Q: The target is a putative transcriptional regulatory protein from Bradyrhizobium, and the binder is a 65-residue minibinder.
Target sequence: MIEGELRRRFREEFDFTMPRFDVLAQLDREPSGLVLGELPKRLMVSAGNLTPIVDRLVADGYITRTASNLDRRVQIVCMTVEGRKTFRRMAKSHGAWLAELLADFPADRFDGLIGELDDLKGAVRDALQKP
Starting binder sequence: SDARIRTLRRLHDDIEDVMHLIFEVIEENKDSMDPEDLRALRQLLVDLKILRYGVHYMIEDLEAQ

Structure prediction before any mutation:
Amino acid sequence: MIEGELRRRFREEFDFTMPRFDVLAQLDREPSGLVLGELPKRLMVSAGNLTPIVDRLVADGYITRTASNLDRRVQIVCMTVEGRKTFRRMAKSHGAWLAELLADFPADRFDGLIGELDDLKGAVRDALQKP
Amino acid sequence: SDARIRTLRRLHDDIEDVMHLIFEVIEENKDSMDPEDLRALRQLLVDLKILRYGVHYMIEDLEAQ
């Protein structure tokens, strides 16, 4: 399974988990930082699941959490320089690993995979529209 | 090549669409759904996130060449 192989490589190469990578990926897209309260929706996780992940990333020095200058009740999370360096290295390895895993995958199998995802989208949409 | 990048962008967008739809199903049914089915959907969402990130960074690497 491609997903399981990618998880294994993250653990072995970086001693890093996918939930922590997911947080850094969102922050990479927002260089000036994000409101902490926005992360659960962006990550599609519950807020309770996010707190320990954010706390670990702060403790390890990969992100900061600071009060907003505009409203001190609002927390802003931002990647540190070290966090961005580590994230960019992992991101490049992730793309390279996927390319390696797919190297034996014939080009027509990609079209088949896209077709299966389209079928899944249709099935989910139909389920959401059921009365 | 440009064709490869276009195919990967299509794959990325399709994965993202499926993720949003799955999340919507989870949110609308989390209080009534069988806990094992809910867990399976949440795991599927995690798996798709991993794949989406891989595809995204493959594209980024190809574009930097």
Structures and outcomes alike are computed here: a prediction model's score for the interface settles each verdict, and no assay has been done. Round one puts I50V in helix 2 of the binder, trimming one greasy side chain to a smaller one. What happens?

A: I50V is predicted to be neutral, so the start remains the running best. Neither version has a pose reliable enough to assign contacts to residue 50, so they cannot explain the result. Isoleucine and valine are both hydrophobic and similar in shape, which may be why little changes.

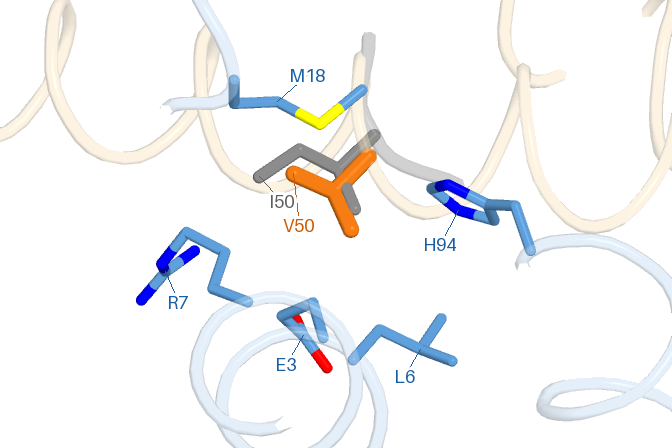
Binder replacement I50V, with the old side chain in gray, the new one in orange and target residues E3, L6, R7, M18 and H94 in blue. Throughout, dashed lines are the polar contacts of just the one model drawn; a bond that most other predictions lack is treated as absent in the text.

Q: Next is K49L, also in binder helix 2. It swaps a positive charge for a hydrophobic side chain. How does it fare?

A: The modelled interaction gets weaker, and K49L is dropped. There is still no dependable pose on either side of the change, so no lost contact can be blamed. The replacement does remove a charge, and that may be what costs it.

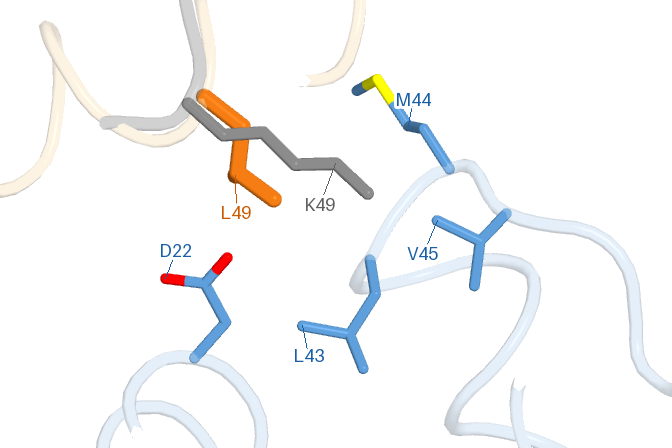
Binder replacement K49L near target residues D22, L43, M44 and V45.

Q: Two replacements come together in helix 1: H20M and E28F. Both bring in larger hydrophobic character, and E28F also removes a negative charge. What is the verdict on the pair?

A: Predicted affinity stays about level, and the running best is unchanged. Residues 20 and 28 have no trustworthy placement before or after, so the contacts offer no explanation. Nor can the pair show whether one replacement offsets the other.

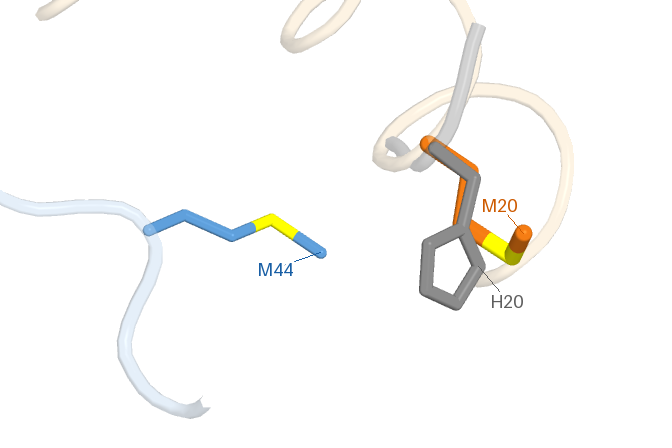
Binder replacement H20M near target residue M44.

Q: Q43R, in helix 2, trades a neutral polar side chain for a positively charged one. Does it matter?

A: Predicted affinity rises, and Q43R joins the running best. Residue 43 had no reliable placement before; now R43 just grazes R7 of the target. Both are positively charged, so that touch is an unlikely source of the gain, and the contacts leave the improvement unexplained.

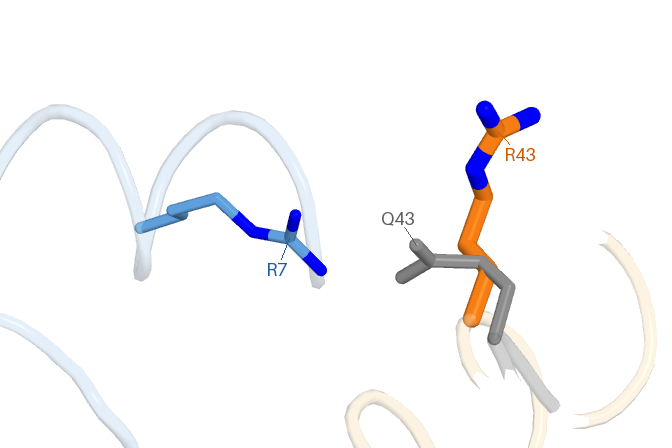
Binder replacement Q43R near target residue R7.

Q: With R43 in place, M19I in helix 1 replaces a flexible hydrophobic side chain with a branched one. What follows?

A: M19I is predicted to be beneficial and is carried forward. The direct contact is the same in kind, since M19 and I19 both rest against M44 of the target. What differs lies elsewhere: binder V46 now meets R7, and binder Y57 meets F87. Those added contacts may account for the rise, though why this replacement brings them is unclear.

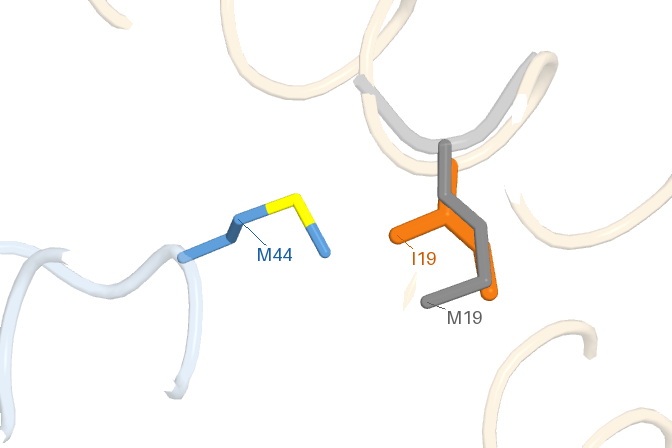
Binder replacement M19I near target residue M44.

Q: G54H puts an imidazole ring where helix 2 had no side chain at all. In the running best, the backbone of G54 hydrogen-bonds to H94 of the target. What does the ring do?

A: The modelled interaction gets much stronger, and H54 enters the running best. The hydrogen bond to H94 goes, but the new ring sits against L98 and L102. The whole pose shifts too: V18 reaches L117, V46 moves from R7 to E3, K49 hydrogen-bonds to the backbone of M44, and R43 leaves the like-charged R7. Filling an empty spot beside two leucines probably helps, but the shift prevents a clean accounting.

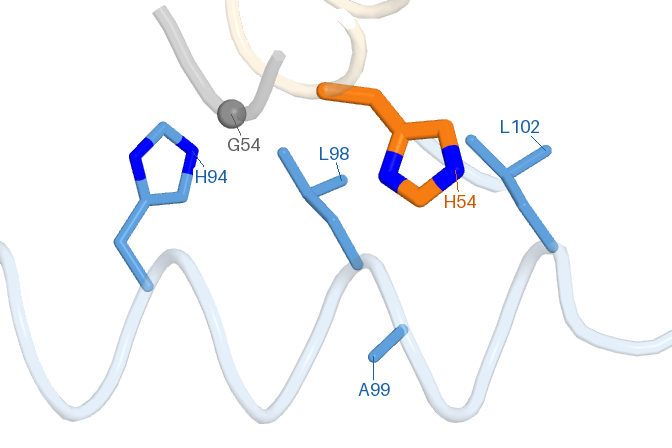
Binder replacement G54H near target residues H94, L98, A99 and L102.

Q: E28K, in helix 1, reverses a charge. Is the sign important there?

A: Apparently not in this setting: E28K is predicted to be neutral and is left out. Neither E28 nor K28 keeps a steady contact with the target, which probably explains why reversing the charge has so little effect.

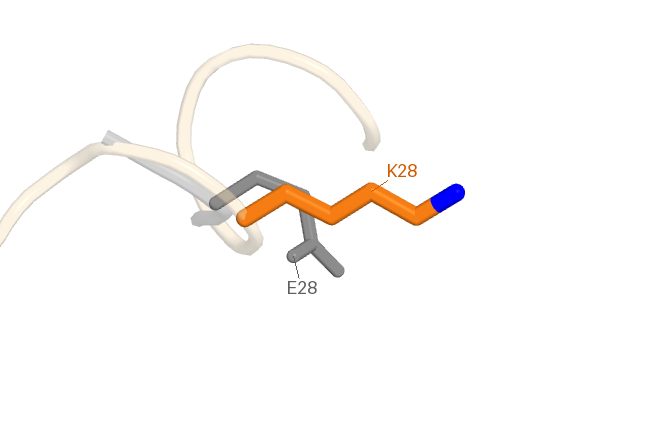
Binder replacement E28K, with no target residue close enough to be drawn.

Q: Now a pair, L11I in helix 1 and V46D in helix 2. L11 lies against F110, L113 and I114 of the target, while V46 touches E3. What becomes of them?

A: Predicted affinity falls, and both are discarded. I11 keeps F110 and I114 but loses L113; D46 loses its steady contact with E3. Aspartate and glutamate are both negative, so repulsion at position 46 is a plausible cause, but the pair does not separate the two effects.

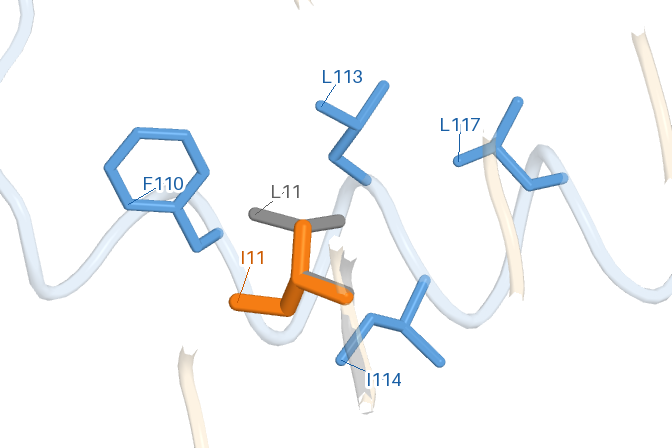
Binder replacement L11I near target residues F110, L113, I114 and L117.

Q: L11A goes further at the same helix 1 position, cutting leucine down to a single methyl group. Is the bulk needed?

A: The outcome is about even, so L11 stays for now. A11 retains only I114, giving up F110 and L113. Meanwhile binder R4 and M58 both gain contact with A107, and V55 gains F110. These additions may compensate for the smaller side chain.

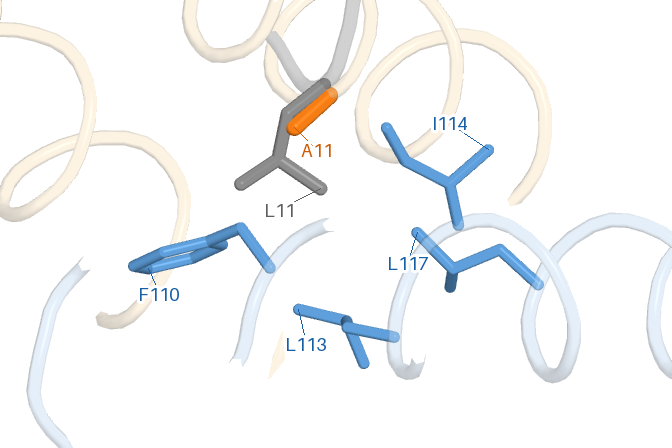
Binder replacement L11A near target residues F110, L113, I114 and L117.

Q: I19M restores methionine at position 19 and arrives with E28K, already seen alone. How does the combination do on the running best?

A: It is predicted to be beneficial, and both replacements are kept. M19 still rests against M44, and K28 only brushes L128. The larger change is at K49, which gives up hydrogen bonds to the backbone of L43 and M44 but forms a salt bridge with D22. That pairing of opposite charges may contribute, although R52 now sits near the like-charged R29. E28K alone was neutral, but I19M was never tried alone, so the gain belongs to the pair.

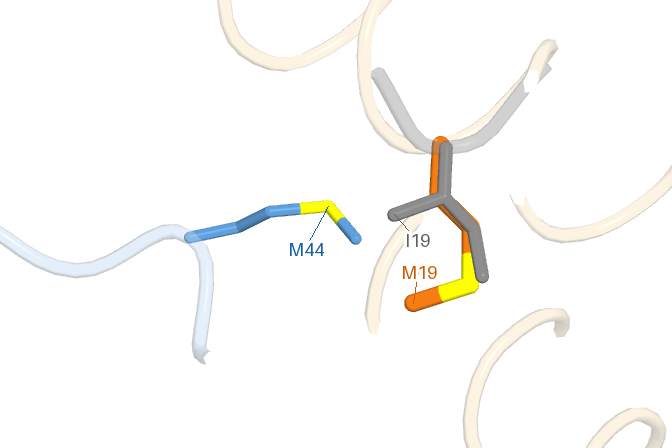
Binder replacement I19M near target residue M44.

Q: Position 46 in helix 2 returns with V46R, a long positive side chain facing E3. Does the opposite charge pay off?

A: The modelled interaction is essentially unchanged, and V46 is retained. R46 keeps the contact with E3 and adds a salt bridge to it. Apparently one extra charge pair here is not enough to shift the prediction.

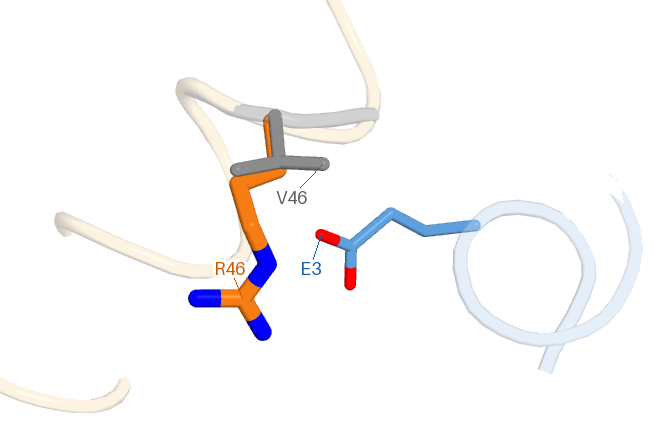
Binder replacement V46R near target residue E3.

Q: R43E reverses the charge at helix 2 position 43, where R43 was adopted earlier. What now?

A: No real difference is predicted, and R43 stays. Since the pose moved, R43 has had no steady contact with the target, and E43 has none either. That absence is the likely reason the sign of the charge matters little.

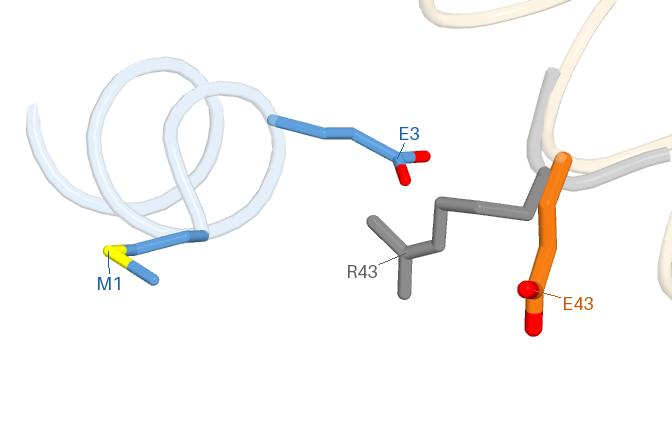
Binder replacement R43E near target residues M1 and E3.

Q: V25A shortens a hydrophobic side chain in helix 1, where V25 touches L128. Does the interface notice?

A: Barely: V25A is predicted to be neutral and is not adopted. A25 still reaches L128, which may be why the loss of size is tolerated. Contact between binder D17 and target K121 disappears, without a visible penalty.

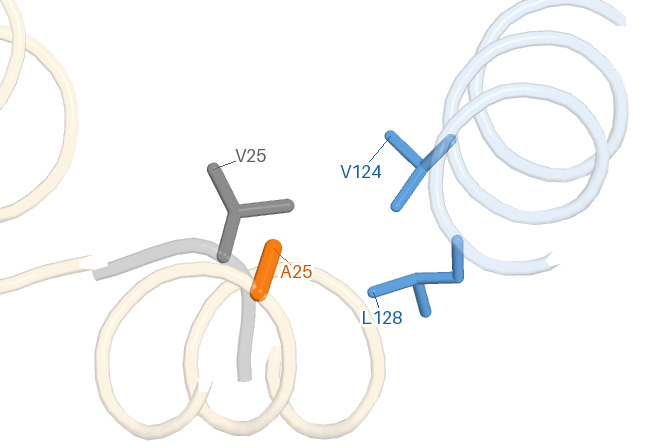
Binder replacement V25A near target residues V124 and L128.

Q: K49N, in helix 2, removes the positive charge that now pairs with D22. Is that salt bridge essential?

A: Not according to the prediction, which leaves affinity about where it was; K49 remains. N49 only skims D22, and the salt bridge is gone. Asparagine is still polar, which may soften the loss.

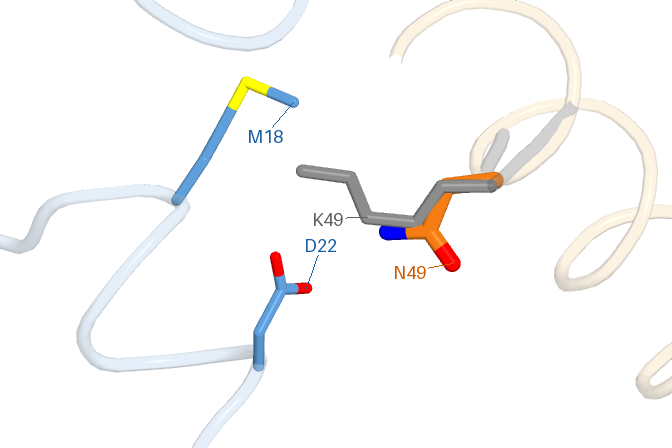
Binder replacement K49N near target residues M18 and D22.

Q: Four replacements arrive together: L11A and V25Y in helix 1, R52K and V55A in helix 2. What does the set do?

A: Predicted affinity rises, and all four join the running best. A11 now touches only F110, Y25 covers A127 as well as L128, and A55 gains F110. K52 stays close to the like-charged R29, as R52 did. Around them, T7 meets D111, L8 meets A107 and D14 meets K121, while D17 loses its salt bridge with K121 and V18 loses L117. The broader contact of the tyrosine ring may help, but L11A alone was neutral and the other three were not tested singly, so the credit stays with the set.

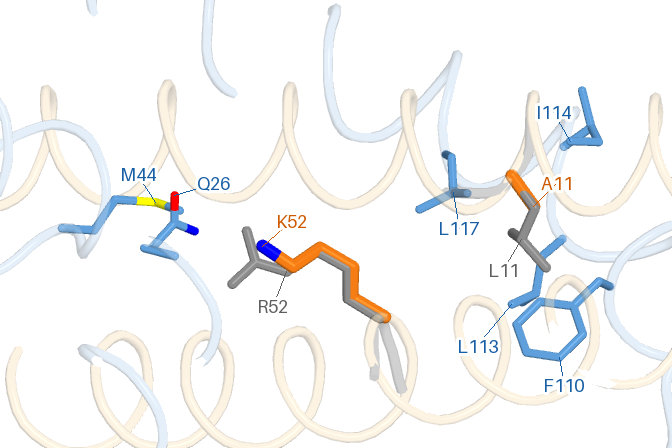
Binder replacements L11A and R52K near target residues Q26, M44, F110, L113, I114 and L117.

Q: K28R keeps the positive charge in helix 1 but changes its shape. K28 now hydrogen-bonds through its side chain to the backbone of L128. Does arginine do the same job?

A: It seems to: K28R is predicted to be neutral, and K28 is kept. R28 preserves the hydrogen bond and also lies against the L128 side chain. With the same charge and the same bond, a similar result is reasonable.

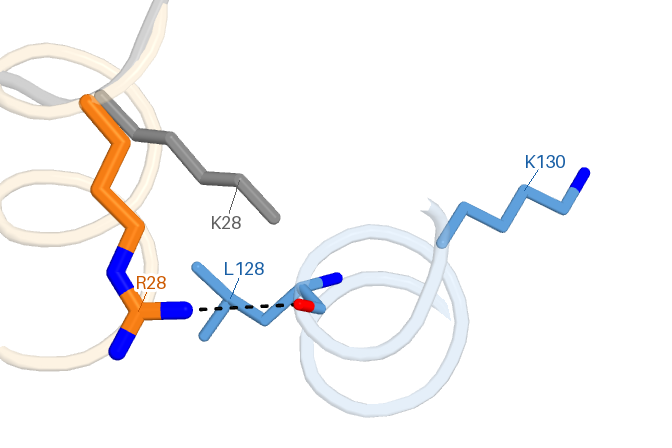
Binder replacement K28R near target residues L128 and K130.

Q: Another set of four: R4Y, L8V and Y25L in helix 1, with I50Y in helix 2. What is the result?

A: The set is predicted to be deleterious and is rejected. Y4 keeps D108 but loses A107 and the salt bridge that R4 makes with D111. V8 holds the same contacts as L8, L25 adds V124, and Y50 adds M18 to I2, E3 and L6. H54 loses L98. The missing charge pair with D111 is a plausible cost, but the four cannot be told apart.

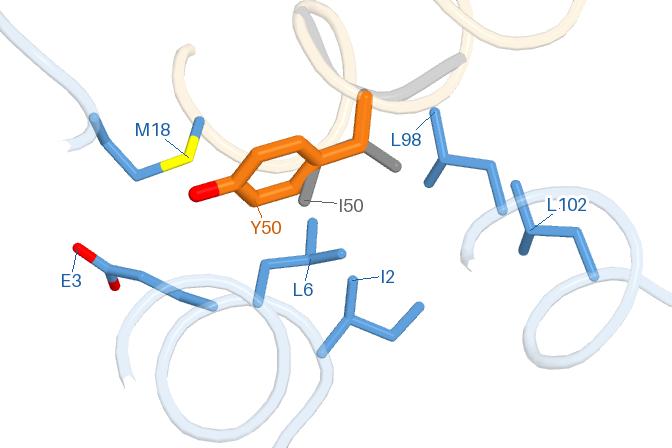
Binder replacement I50Y near target residues I2, E3, L6, M18, L98 and L102.

Q: D17N and F23L in helix 1 are combined with R43I and H54D in helix 2. In the running best, F23 covers M44 and V45, while H54 sits among L98, L102, F105 and F110 and hydrogen-bonds to the backbone of F105. What happens?

A: The modelled interaction becomes far weaker, and the set is rejected. No reliable pose survives, so the new contacts cannot be read. D17 only grazed K121 and R43 had no steady contact, which makes F23L and H54D the likelier suspects. A negative charge among greasy residues would be a poor fit at position 54, but no single replacement is isolated.

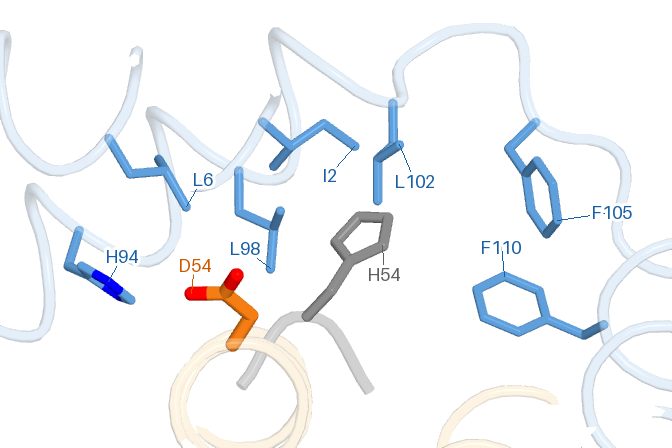
Binder replacement H54D near target residues I2, L6, H94, L98, L102, F105 and F110.

Q: Which design stands as the overall best?

A: It is the one from the round that brought in L11A, V25Y, R52K and V55A, and it is predicted to be far better than the start. Compared with the start it carries L11A, V25Y, E28K, Q43R, R52K, G54H and V55A; position 19 is methionine again.
Final binder sequence: SDARIRTLRRAHDDIEDVMHLIFEYIEKNKDSMDPEDLRALRRLLVDLKILKYHAHYMIEDLEAQ

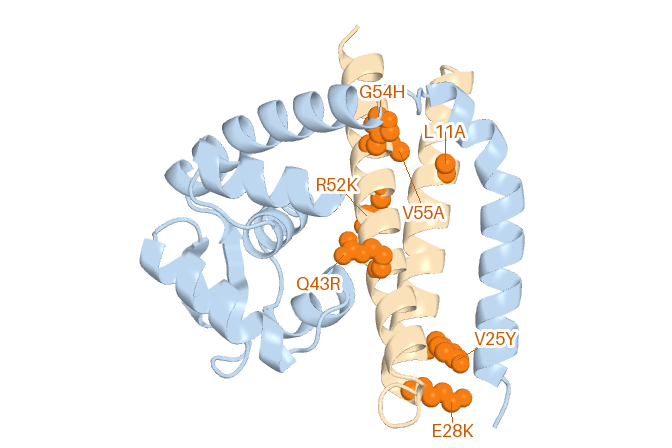
The whole final complex, with the target in pale blue, the binder in pale orange and the side chains that differ from the start as orange spheres.

Q: So what does this target want from a binder?

A: The predictions favor two helices that cover greasy patches and meet charges with their opposites. The clearest single lesson is position 54, where histidine fits among L98, L102, F105 and F110; avoid aspartate there, with the caution that it failed in company. Nearby, L8, A11, A55 and M58 all touch F110, and small side chains are accepted at 11 and 55.

At the other end of helix 1, F23 and M19 cover M44. Keep the aromatic ring at 23, though its loss was never tested alone. Position 19 accepts methionine or isoleucine, depending on the surroundings. Y25 suits A127 and L128, while lysine and arginine serve equally at 28.

For charge, R4 pairs with D111, R10 with D118, E16 with R29 and D14 with K121. Keeping R4 looks prudent, since the set that removed it lost ground. K49 pairs with D22, yet asparagine does about as well; leucine is the one to avoid. Beside E3, position 46 takes valine or arginine, and aspartate is a doubtful choice. I50 covers I2, E3 and L6, and Y53 and Y57 add aromatic contact around H94.

Finally, a new contact is no guarantee of a gain: the salt bridge from R46 changed nothing. Position 43, which touches nothing steadily in the final pose, is a poor place to look for more.